# Mutating an antibody Fv against an Ohtaekwangia response regulator

The target is a response regulator receiver domain-containing protein from Ohtaekwangia.

Target sequence: MVAHSHTVLLVDDEPVFNFITESLLKRVNLVKEVYSVFNGREAMKLLQESFQGLHNIPSHIFLDLNMPIMNGFSFLEEFSKLPRDQKEDIKIIVVSSSENPSDIAKVKSYGVEDYISKPLSPDTLKEILQ

Starting Fv, numbered sequentially along each chain: VH: EVQLVESGGGLVQPGGSLRLSCAASGFTLRDHLMHWVRQAPGKGLEWVGWIGAFYDFSDYADSVKGRFTISADTSKNTAYLQMNSLRAEDTAVYYCARLSTKEAYWGQGTLVTVSS VL: DIQMTQSPSSLSASVGDRVTITCRASQDVRYVVAWYQQKPGKAPKLLIYSASNLASGVPSRFSGSGSGTDFTLTISSLQPEDFATYYCQQAFSTTYTFGQGTKVEIK

The two are predicted to dock like this:
């Protein structure tokens, strides 16, 4: 059992959603550390800092699509530009209220396989983190 | 079309109880945070609490904590506000609302009057 | 609970005036502040979200600014339909709070 091995980054502009998701992650007991940010620009900054050794590098990023300042699609585009050796061990999970097929297709065009509808269940979190 | 309709308001004596209902249509209530917000006559808005029915999480304003409980019946797509130990200062129009970062949907409100 | 203090509590203004309303949070709420407009007998209407973003269908004469503890709602040229009460609201913590309101009246 790989308990407490994961570092998770939550990227959502709704602080209550980040609070709820962090609480659920602690309940499944598969993460050692959770970072929460509110837009794609903050997420990219935290990632860049983690590559410099200022934070643990996230193994999983839970990404909302619809955020101010830098939305989820813009984050995915910037993430796609990162060197392969920096991003290859980072799994992105898009978590969205949208079930729009064009949004799902656009997410998949960035090579992201996991598109999860809100709300996020404990069982789904266990599946993702195992 | 998103609609929220509150009901159950009325006159109640201090110390009494009353349950408000919020019937939702045009969306699945279980998938959203549902809020109650009240407004005393001639006064400002006061947030009461929220429920996330899917997660079974909730939180409340300090002024009502321990006296009010928000619940949901997802099979009826309806949220409830149970108000116990009512006081004169609880007299207000009570709104239910679906509040997210960039969208807000409100009902028309239901009046609760706490008076002897 | 985080306190939100609005200023002024009321003001009188003429059509065409520039109106500025401020809101101060009792602690850092980042940019997680909304502004609502409410007319008598009506439910509140969302104007601004995340401190500075216009909600759908809101006229561009409304703008918001600020972060941290100090926030501002500006109406660049007051219109007859803008006479209403305005509320700031923080959603940073799990317990939301509104400011006490600012009533904008015709002069």
């Amino acid at each position: 059992m790989v308990a407490h091995s994961h570092t998770v980054l939550l990227v959502d502009d709704e602080p209550v959603f980040n609070f709820i998701t962090e609480s659920l992650l602690k309940r499944v007991n598969l993460v050692k550390e959770v970072y929460s940010v509110f837009n794609g620009r903050e997420a990219m900054k935290l990632l860049q800092e983690s590559f410099q050794g200022l934070h643990n590098i996230p193994s999983h990023i839970f990404l909302d699509l619809n955020m101010p300042i830098m939305n989820g699609f813009s984050f995915l585009e910037e993430f796609s530009k990162l060197p392969r050796d920096q991003k290859e061990d980072i799994k992105i999970i898009v978590v969205s209220s949208s079930e729009n097929p064009s949004d799902i297709a656009k997410v998949k065009s960035y090579g992201v396989e996991d598109y999860i509808s809100k709300p996020l269940s404990p069982d789904t979190l266990k599946e993702i983190l195992q | 079309e998103v609609q929220l309709v509150e009901s159950g308001g009325g006159l109640v004596q201090p110390g009494g109880s009353l349950r408000l209902s919020c019937a939702a249509s045009g969306f699945t209530l279980r998938d959203h945070l549902m809020h109650w917000v009240r407004q005393a006559p001639g006064k400002g808005l006061e947030w009461v609490g929220w429920i996330g029915a899917f997660y079974d999480f909730s939180d409340y304003a300090d002024s009502v904590k321990g006296r009010f409980t928000i619940s949901a019946d997802t099979s009826k797509n309806t949220a409830y506000l149970q108000m116990n130990s009512l006081r004169a200062e609880d007299t207000a129009v009570y709104y239910c609302a679906r509040l997210s970062t960039k969208e807000a949907y409100w009902g028309q409100g239901t009046l609760v009057t706490v008076s002897s | 609970d985080i306190q939100m203090t609005q200023s002024p509590s009321s003001l009188s203004a003429s059509v065409g005036d520039r109106v500025t309303i401020t809101c101060r949070a009792s602690q850092d709420v980042r940019y997680v502040v909304a502004w609502y407009q409410q007319k008598p007998g009506k439910a509140p209407k969302l104007l601004i979200y995340s401190a500075s973003n216009l909600a759908s269908g809101v006229p561009s004469r409304f703008s918001g600014s600020g972060s941290g503890t100090d926030f501002t709602l500006t109406i660049s040229s007051l219109q007859p339909e803008d006479f209403a009460t305005y509320y700031c609201q923080q959603a940073f913590s799990t317990t939301y709070t509104f400011g006490q309101g600012t009533k904008v009246e015709i002069k």

All structures and changes in binding described here come from prediction, not measurement.

## Heavy-chain Ser100Asp and light-chain Ser93His

The first candidate replaces two peripheral serines: heavy-chain Ser100 grazes target Glu14, and light-chain Ser93 grazes target Val16. The pair is predicted to be deleterious, so the starting Fv remains the reference, the best design so far. No reliable complex emerges. Repulsion between the new aspartate and Glu14 is plausible, but either mutation could be responsible.

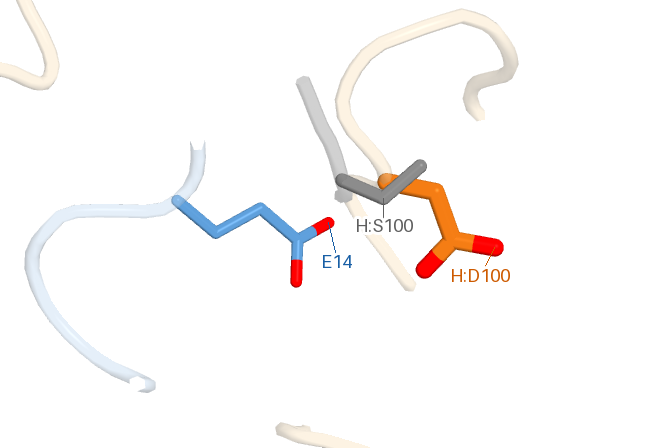
Heavy-chain Ser100Asp beside target Glu14, with the old side chain gray, the new one orange and the target blue. These views use one predicted model apiece and draw its polar contacts as dashes; only those that persist from model to model count as bonds in the text.

## Heavy-chain Tyr55Phe and light-chain Phe92Tyr

Heavy-chain Tyr55 lies against target Ile20, Leu24 and Pro119 and hydrogen-bonds to the Leu120 backbone, while light-chain Phe92 meets target Phe38. Exchanging these ring types greatly reduces predicted binding, and both mutations are discarded. The geometry is uncertain, but phenylalanine at 55 gives up a hydrogen bond with no polar replacement, which may be costly.

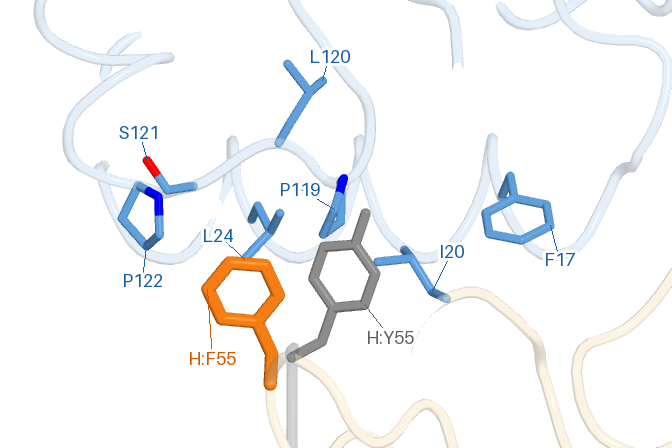
Heavy-chain Tyr55Phe among target Ile20, Leu24, Pro119 and Leu120.

## Light-chain Ala91Ser

In CDR-L3, Ala91 makes only glancing contact with target Pro15. Serine is predicted to strengthen binding, and this candidate becomes the reference. Its own contact stays marginal, but heavy-chain Thr101 gains packing and a hydrogen bond with target Glu14, suggesting an indirect effect on the neighboring loop.

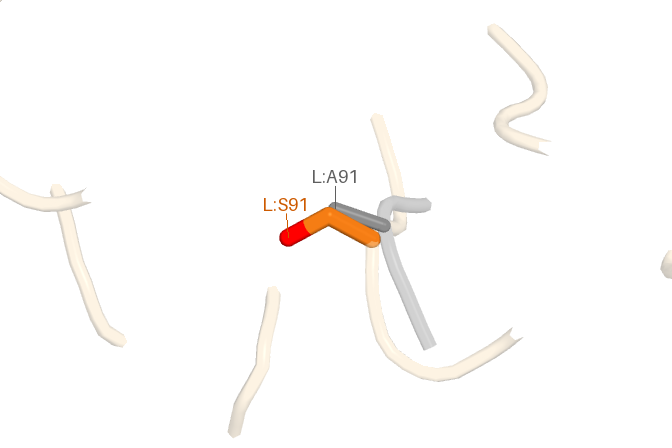
Light-chain Ala91Ser, with no target residue near enough to be drawn.

## Heavy-chain Gly52Trp and light-chain Tyr96Phe

Heavy-chain Gly52, in CDR-H2, has no consistent target contact, while light-chain Tyr96 touches target Val16. The double mutant scores above the reference and replaces it. Trp52 reaches target Phe17 and Ile20, Phe96 keeps Val16, and heavy-chain Thr101 loses its recent gains with Glu14. Covering more of the hydrophobic helix probably helps, though the mutations' contributions cannot be separated.

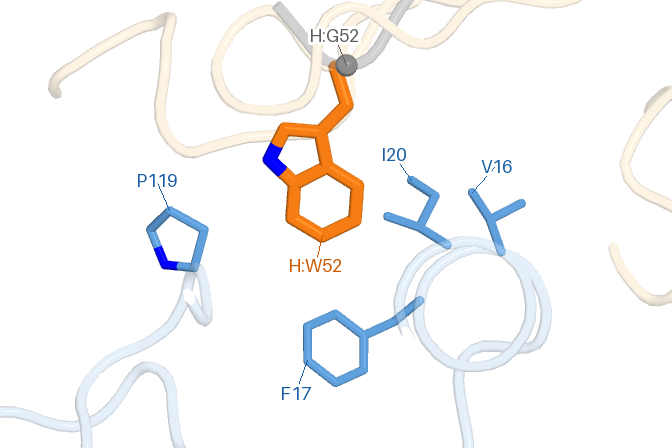
Heavy-chain Gly52Trp near target Val16, Phe17, Ile20 and Pro119.

## Light-chain Thr94Ala

Thr94 in CDR-L3 rests against target Phe19. Shortening it to alanine is predicted to weaken binding, so threonine stays. Alanine still reaches Phe19, but presumably offers the ring less surface.

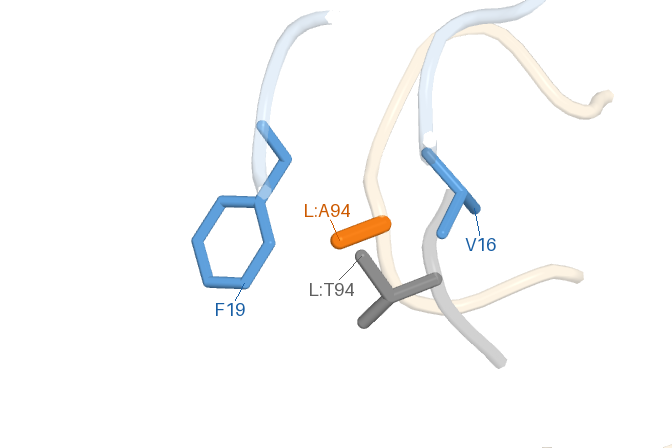
Light-chain Thr94Ala beside target Val16 and Phe19.

## Heavy-chain Asp31Tyr

Asp31 in CDR-H1 contacts target Pro119. With tyrosine here, predicted binding is unchanged, and the reference stands. The ring meets the same proline and finds no further partner, which may explain why its bulk adds nothing.

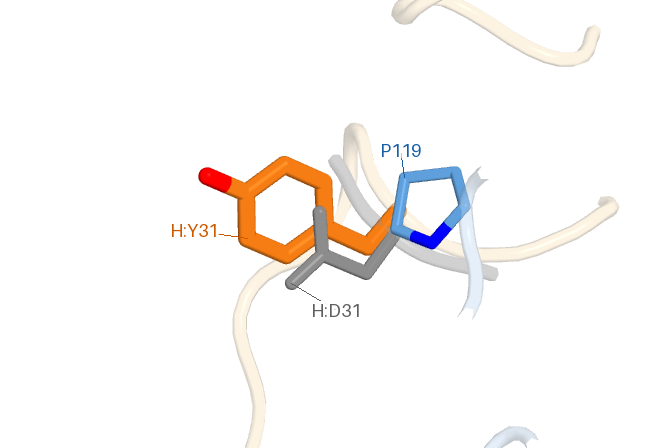
Heavy-chain Asp31Tyr next to target Pro119.

## Heavy-chain Leu33Trp and light-chain Arg30Lys

Heavy-chain Leu33 sits against target Val16, and light-chain Arg30 forms a salt bridge with target Glu42. Mutating both gives a candidate that scores far below the reference and is dropped. Without a dependable model, the cause is unclear. Lysine preserves the charge, whereas tryptophan adds bulk that could crowd the helix.

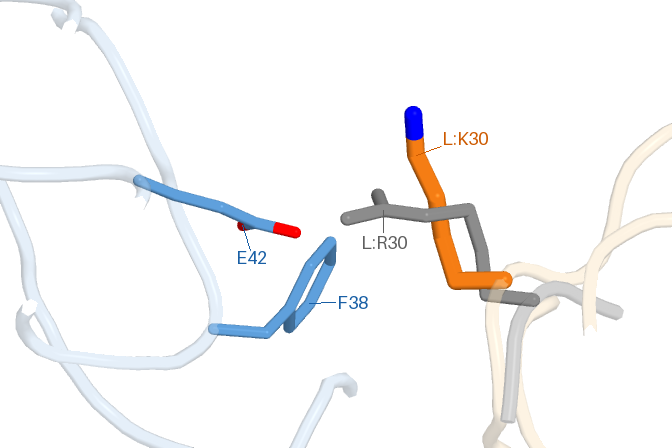
Light-chain Arg30Lys with target Phe38 and Glu42.

## Heavy-chain Tyr55Glu and light-chain Arg30Tyr

Heavy-chain Tyr55 bonds to the target Leu120 backbone amid hydrophobic residues, and light-chain Arg30 pairs with target Glu42. Their joint replacement is predicted to be neutral and is not kept.

Glu55 touches target Leu24 and Pro122 and forms a salt bridge with Arg27. Tyr30 lies against target Phe38 and hydrogen-bonds to Glu42. These new interactions may roughly repay those lost.

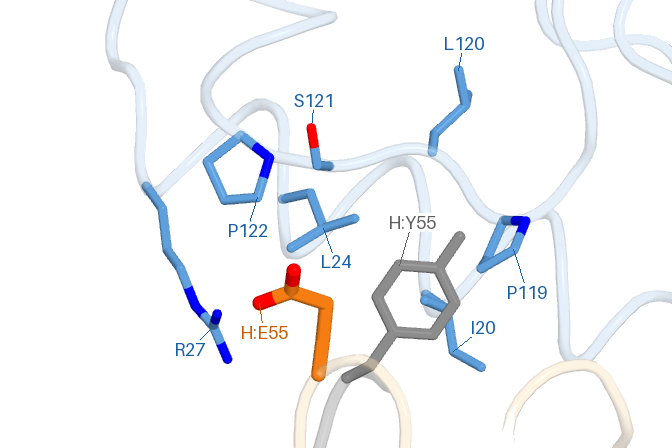
Heavy-chain Tyr55Glu among target Leu24, Arg27, Leu120 and Pro122.

## Light-chain Val32Phe and Phe92Tyr

In the reference, light-chain Val32 contacts target Pro15 and Phe38, and Phe92 also meets Phe38. Together the mutations are predicted to be beneficial, and both are carried forward. The partners stay the same, so the larger side chains may simply fit them more fully. Tyr92 is evidently acceptable here, which casts more suspicion on heavy-chain Tyr55Phe in their earlier pairing.

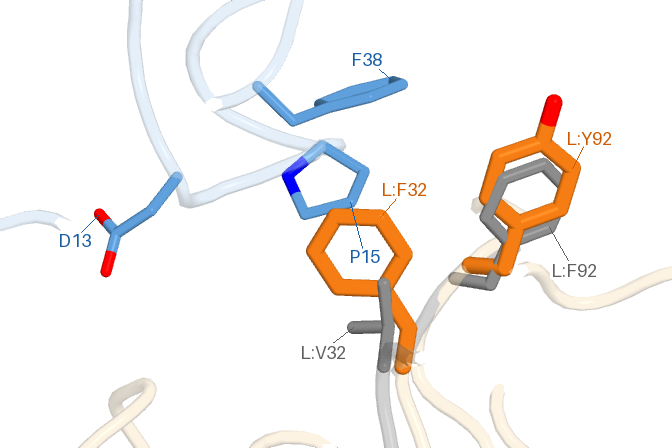
Light-chain Val32Phe and Phe92Tyr around target Asp13, Pro15 and Phe38.

## Heavy-chain Tyr55Trp and Phe57Gly

Heavy-chain Tyr55 spans the target's helix and Leu120 loop, while Phe57 covers target Phe19, Ile20 and Ser23. This candidate is predicted to weaken binding sharply and is rejected. Trp55 retains broad contact but lacks the backbone hydrogen bond, Gly57 has no lasting partner, and heavy-chain Thr101 loses its bond to target Asp13. Uncovering the helix likely compounds these polar losses.

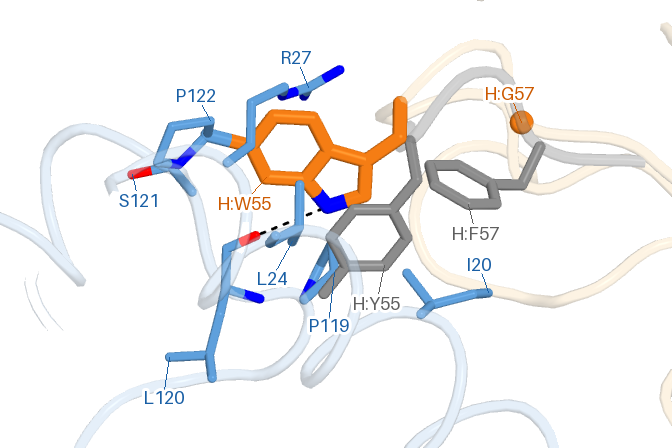
Heavy-chain Tyr55Trp and Phe57Gly near target Ile20, Leu24, Arg27 and Leu120.

## Light-chain Arg30Lys

Arg30, which leans on target Phe38 and pairs with Glu42, now changes to lysine alone. The candidate scores level with the reference, and arginine is retained. Lysine holds neither contact, so the salt bridge appears dispensable. This points to heavy-chain Leu33Trp as the likelier cause of the earlier drop, although the reference has since changed.

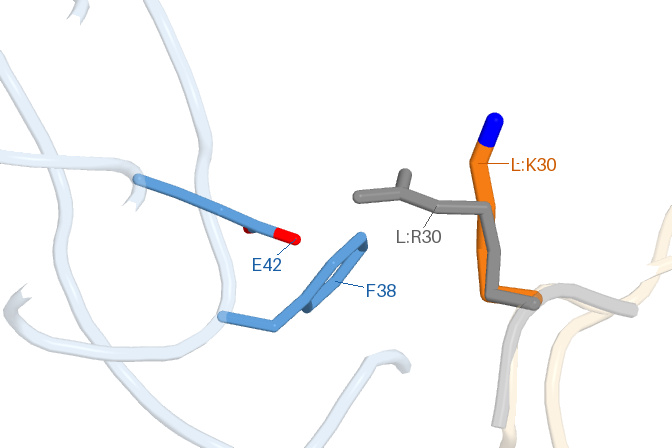
Light-chain Arg30Lys beside target Phe38 and Glu42.

## Heavy-chain Ser100His

Ser100 in CDR-H3 only brushes target Glu14. Histidine is predicted to be neutral and is not adopted. It does hydrogen-bond to Glu14, but the cost of stripping water from both groups may cancel the gain.

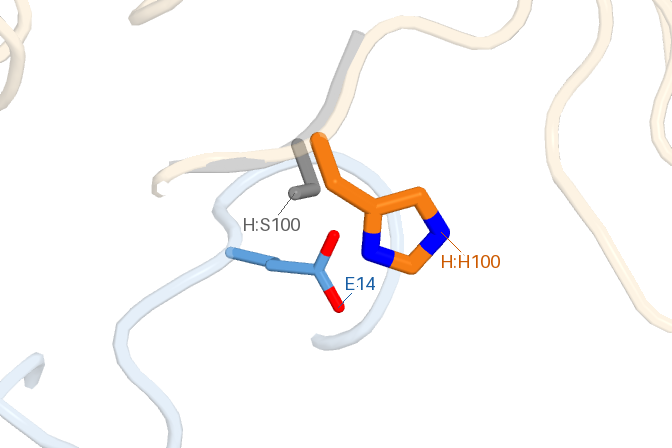
Heavy-chain Ser100His next to target Glu14.

## Heavy-chain Phe54Ile and Tyr55Trp

Heavy-chain Phe54 rests on target Pro119 and Ser121, beside the bond from Tyr55 to target Leu120. Predicted binding is reduced when both are mutated, leaving the reference in place. Ile54 keeps only Pro119, while Trp55 touches target Leu24, Ser121 and Pro122. Both Trp55 candidates lack the backbone bond, a plausible shared weakness, though neither isolates it.

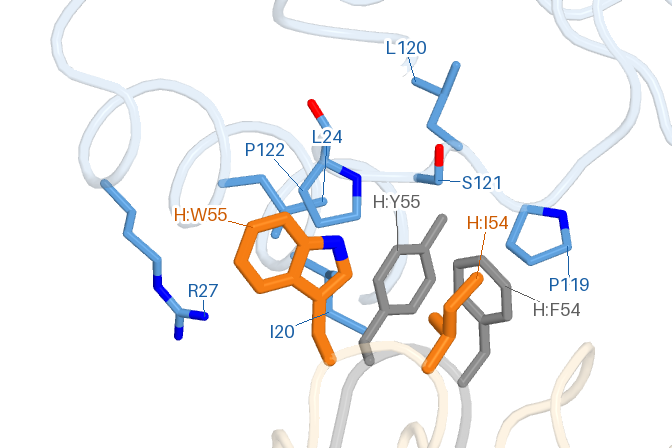
Heavy-chain Phe54Ile and Tyr55Trp with target Leu24 and the Pro119 to Pro122 stretch.

## Heavy-chain Trp52Phe and light-chain Phe96Trp

Heavy-chain Trp52 contacts target Phe17 and Ile20, and light-chain Phe96 contacts target Val16. With the rings exchanged, predicted binding is improved, giving a new reference.

Phe52 keeps only Ile20, and Trp96 just skims Val16, so their direct contacts do not explain the gain. Neighbors may settle better: heavy-chain Tyr55 now reaches target Phe17, and heavy-chain Thr101 gains hydrogen bonds to target Glu14.

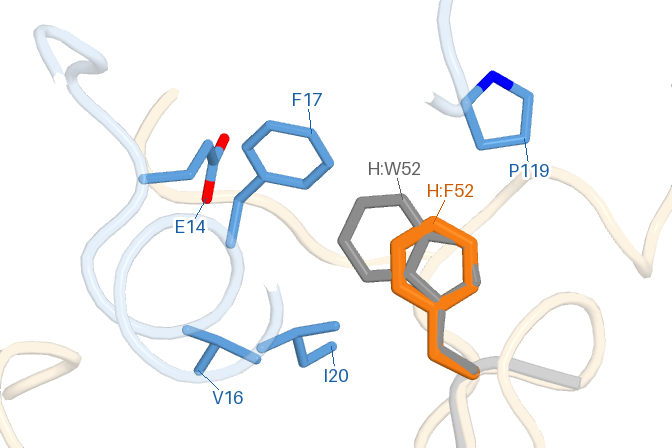
Heavy-chain Trp52Phe near target Glu14, Val16, Phe17 and Ile20.

## Heavy-chain Leu33Tyr and Phe52Leu

Heavy-chain Leu33 and Phe52 touch target Val16 and Ile20, respectively. The candidate scores below the reference and is set aside. Tyr33 reaches both target residues, but Leu52 scarcely meets Ile20, and heavy-chain Phe57 loses target Phe19 and Ser23. Moving bulk from position 52 to 33 may disturb how CDR-H2 sits on the helix.

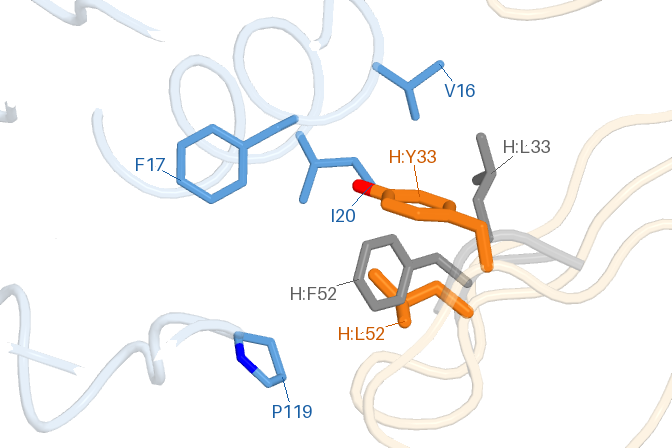
Heavy-chain Leu33Tyr and Phe52Leu around target Val16, Phe17 and Ile20.

## The resulting Fv

The best design carries heavy-chain Gly52Phe and light-chain Val32Phe, Ala91Ser, Phe92Tyr and Tyr96Trp. It scores far above the starting Fv, and its interface is modelled with confidence.

Final sequence: VH: EVQLVESGGGLVQPGGSLRLSCAASGFTLRDHLMHWVRQAPGKGLEWVGWIFAFYDFSDYADSVKGRFTISADTSKNTAYLQMNSLRAEDTAVYYCARLSTKEAYWGQGTLVTVSS VL: DIQMTQSPSSLSASVGDRVTITCRASQDVRYFVAWYQQKPGKAPKLLIYSASNLASGVPSRFSGSGSGTDFTLTISSLQPEDFATYYCQQSYSTTWTFGQGTKVEIK

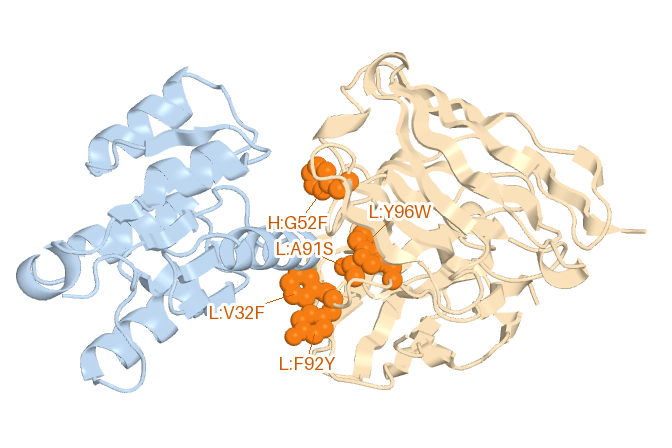
The final complex, with the target pale blue, the Fv pale orange and side chains that differ from the start as orange spheres.

## What the predictions favor

The predictions favor aromatic cover over the target's hydrophobic helix, from Val16 to Leu24, and its Pro119 loop. Heavy-chain Trp50, Phe52, Phe54, Tyr55 and Phe57 supply it, with Tyr55 also bonding to the target Leu120 backbone. Light-chain Phe32 and Tyr92 are favored as a pair around target Phe38, as is light-chain Trp96 with heavy-chain Phe52. Small hydroxyl-bearing residues suit light-chain positions 91 and 94.

In the final model, heavy-chain Thr101 and Lys102 provide polar partners for the target's acidic Asp13 and Glu14 loop, and light-chain Tyr31 bonds to target Asn39. Like heavy-chain Trp50, these were never varied.

The predictions disfavor trimming light-chain Thr94 to alanine. Paired mutations suggest, less certainly, avoiding large rings at heavy-chain 33, non-aromatic residues at 52, 54 and 57, phenylalanine or tryptophan at 55, and aspartate at 100. Changes at heavy-chain 31 and light-chain 30 bring no predicted gain, so the fit of the aromatic core appears to matter more than these contacts.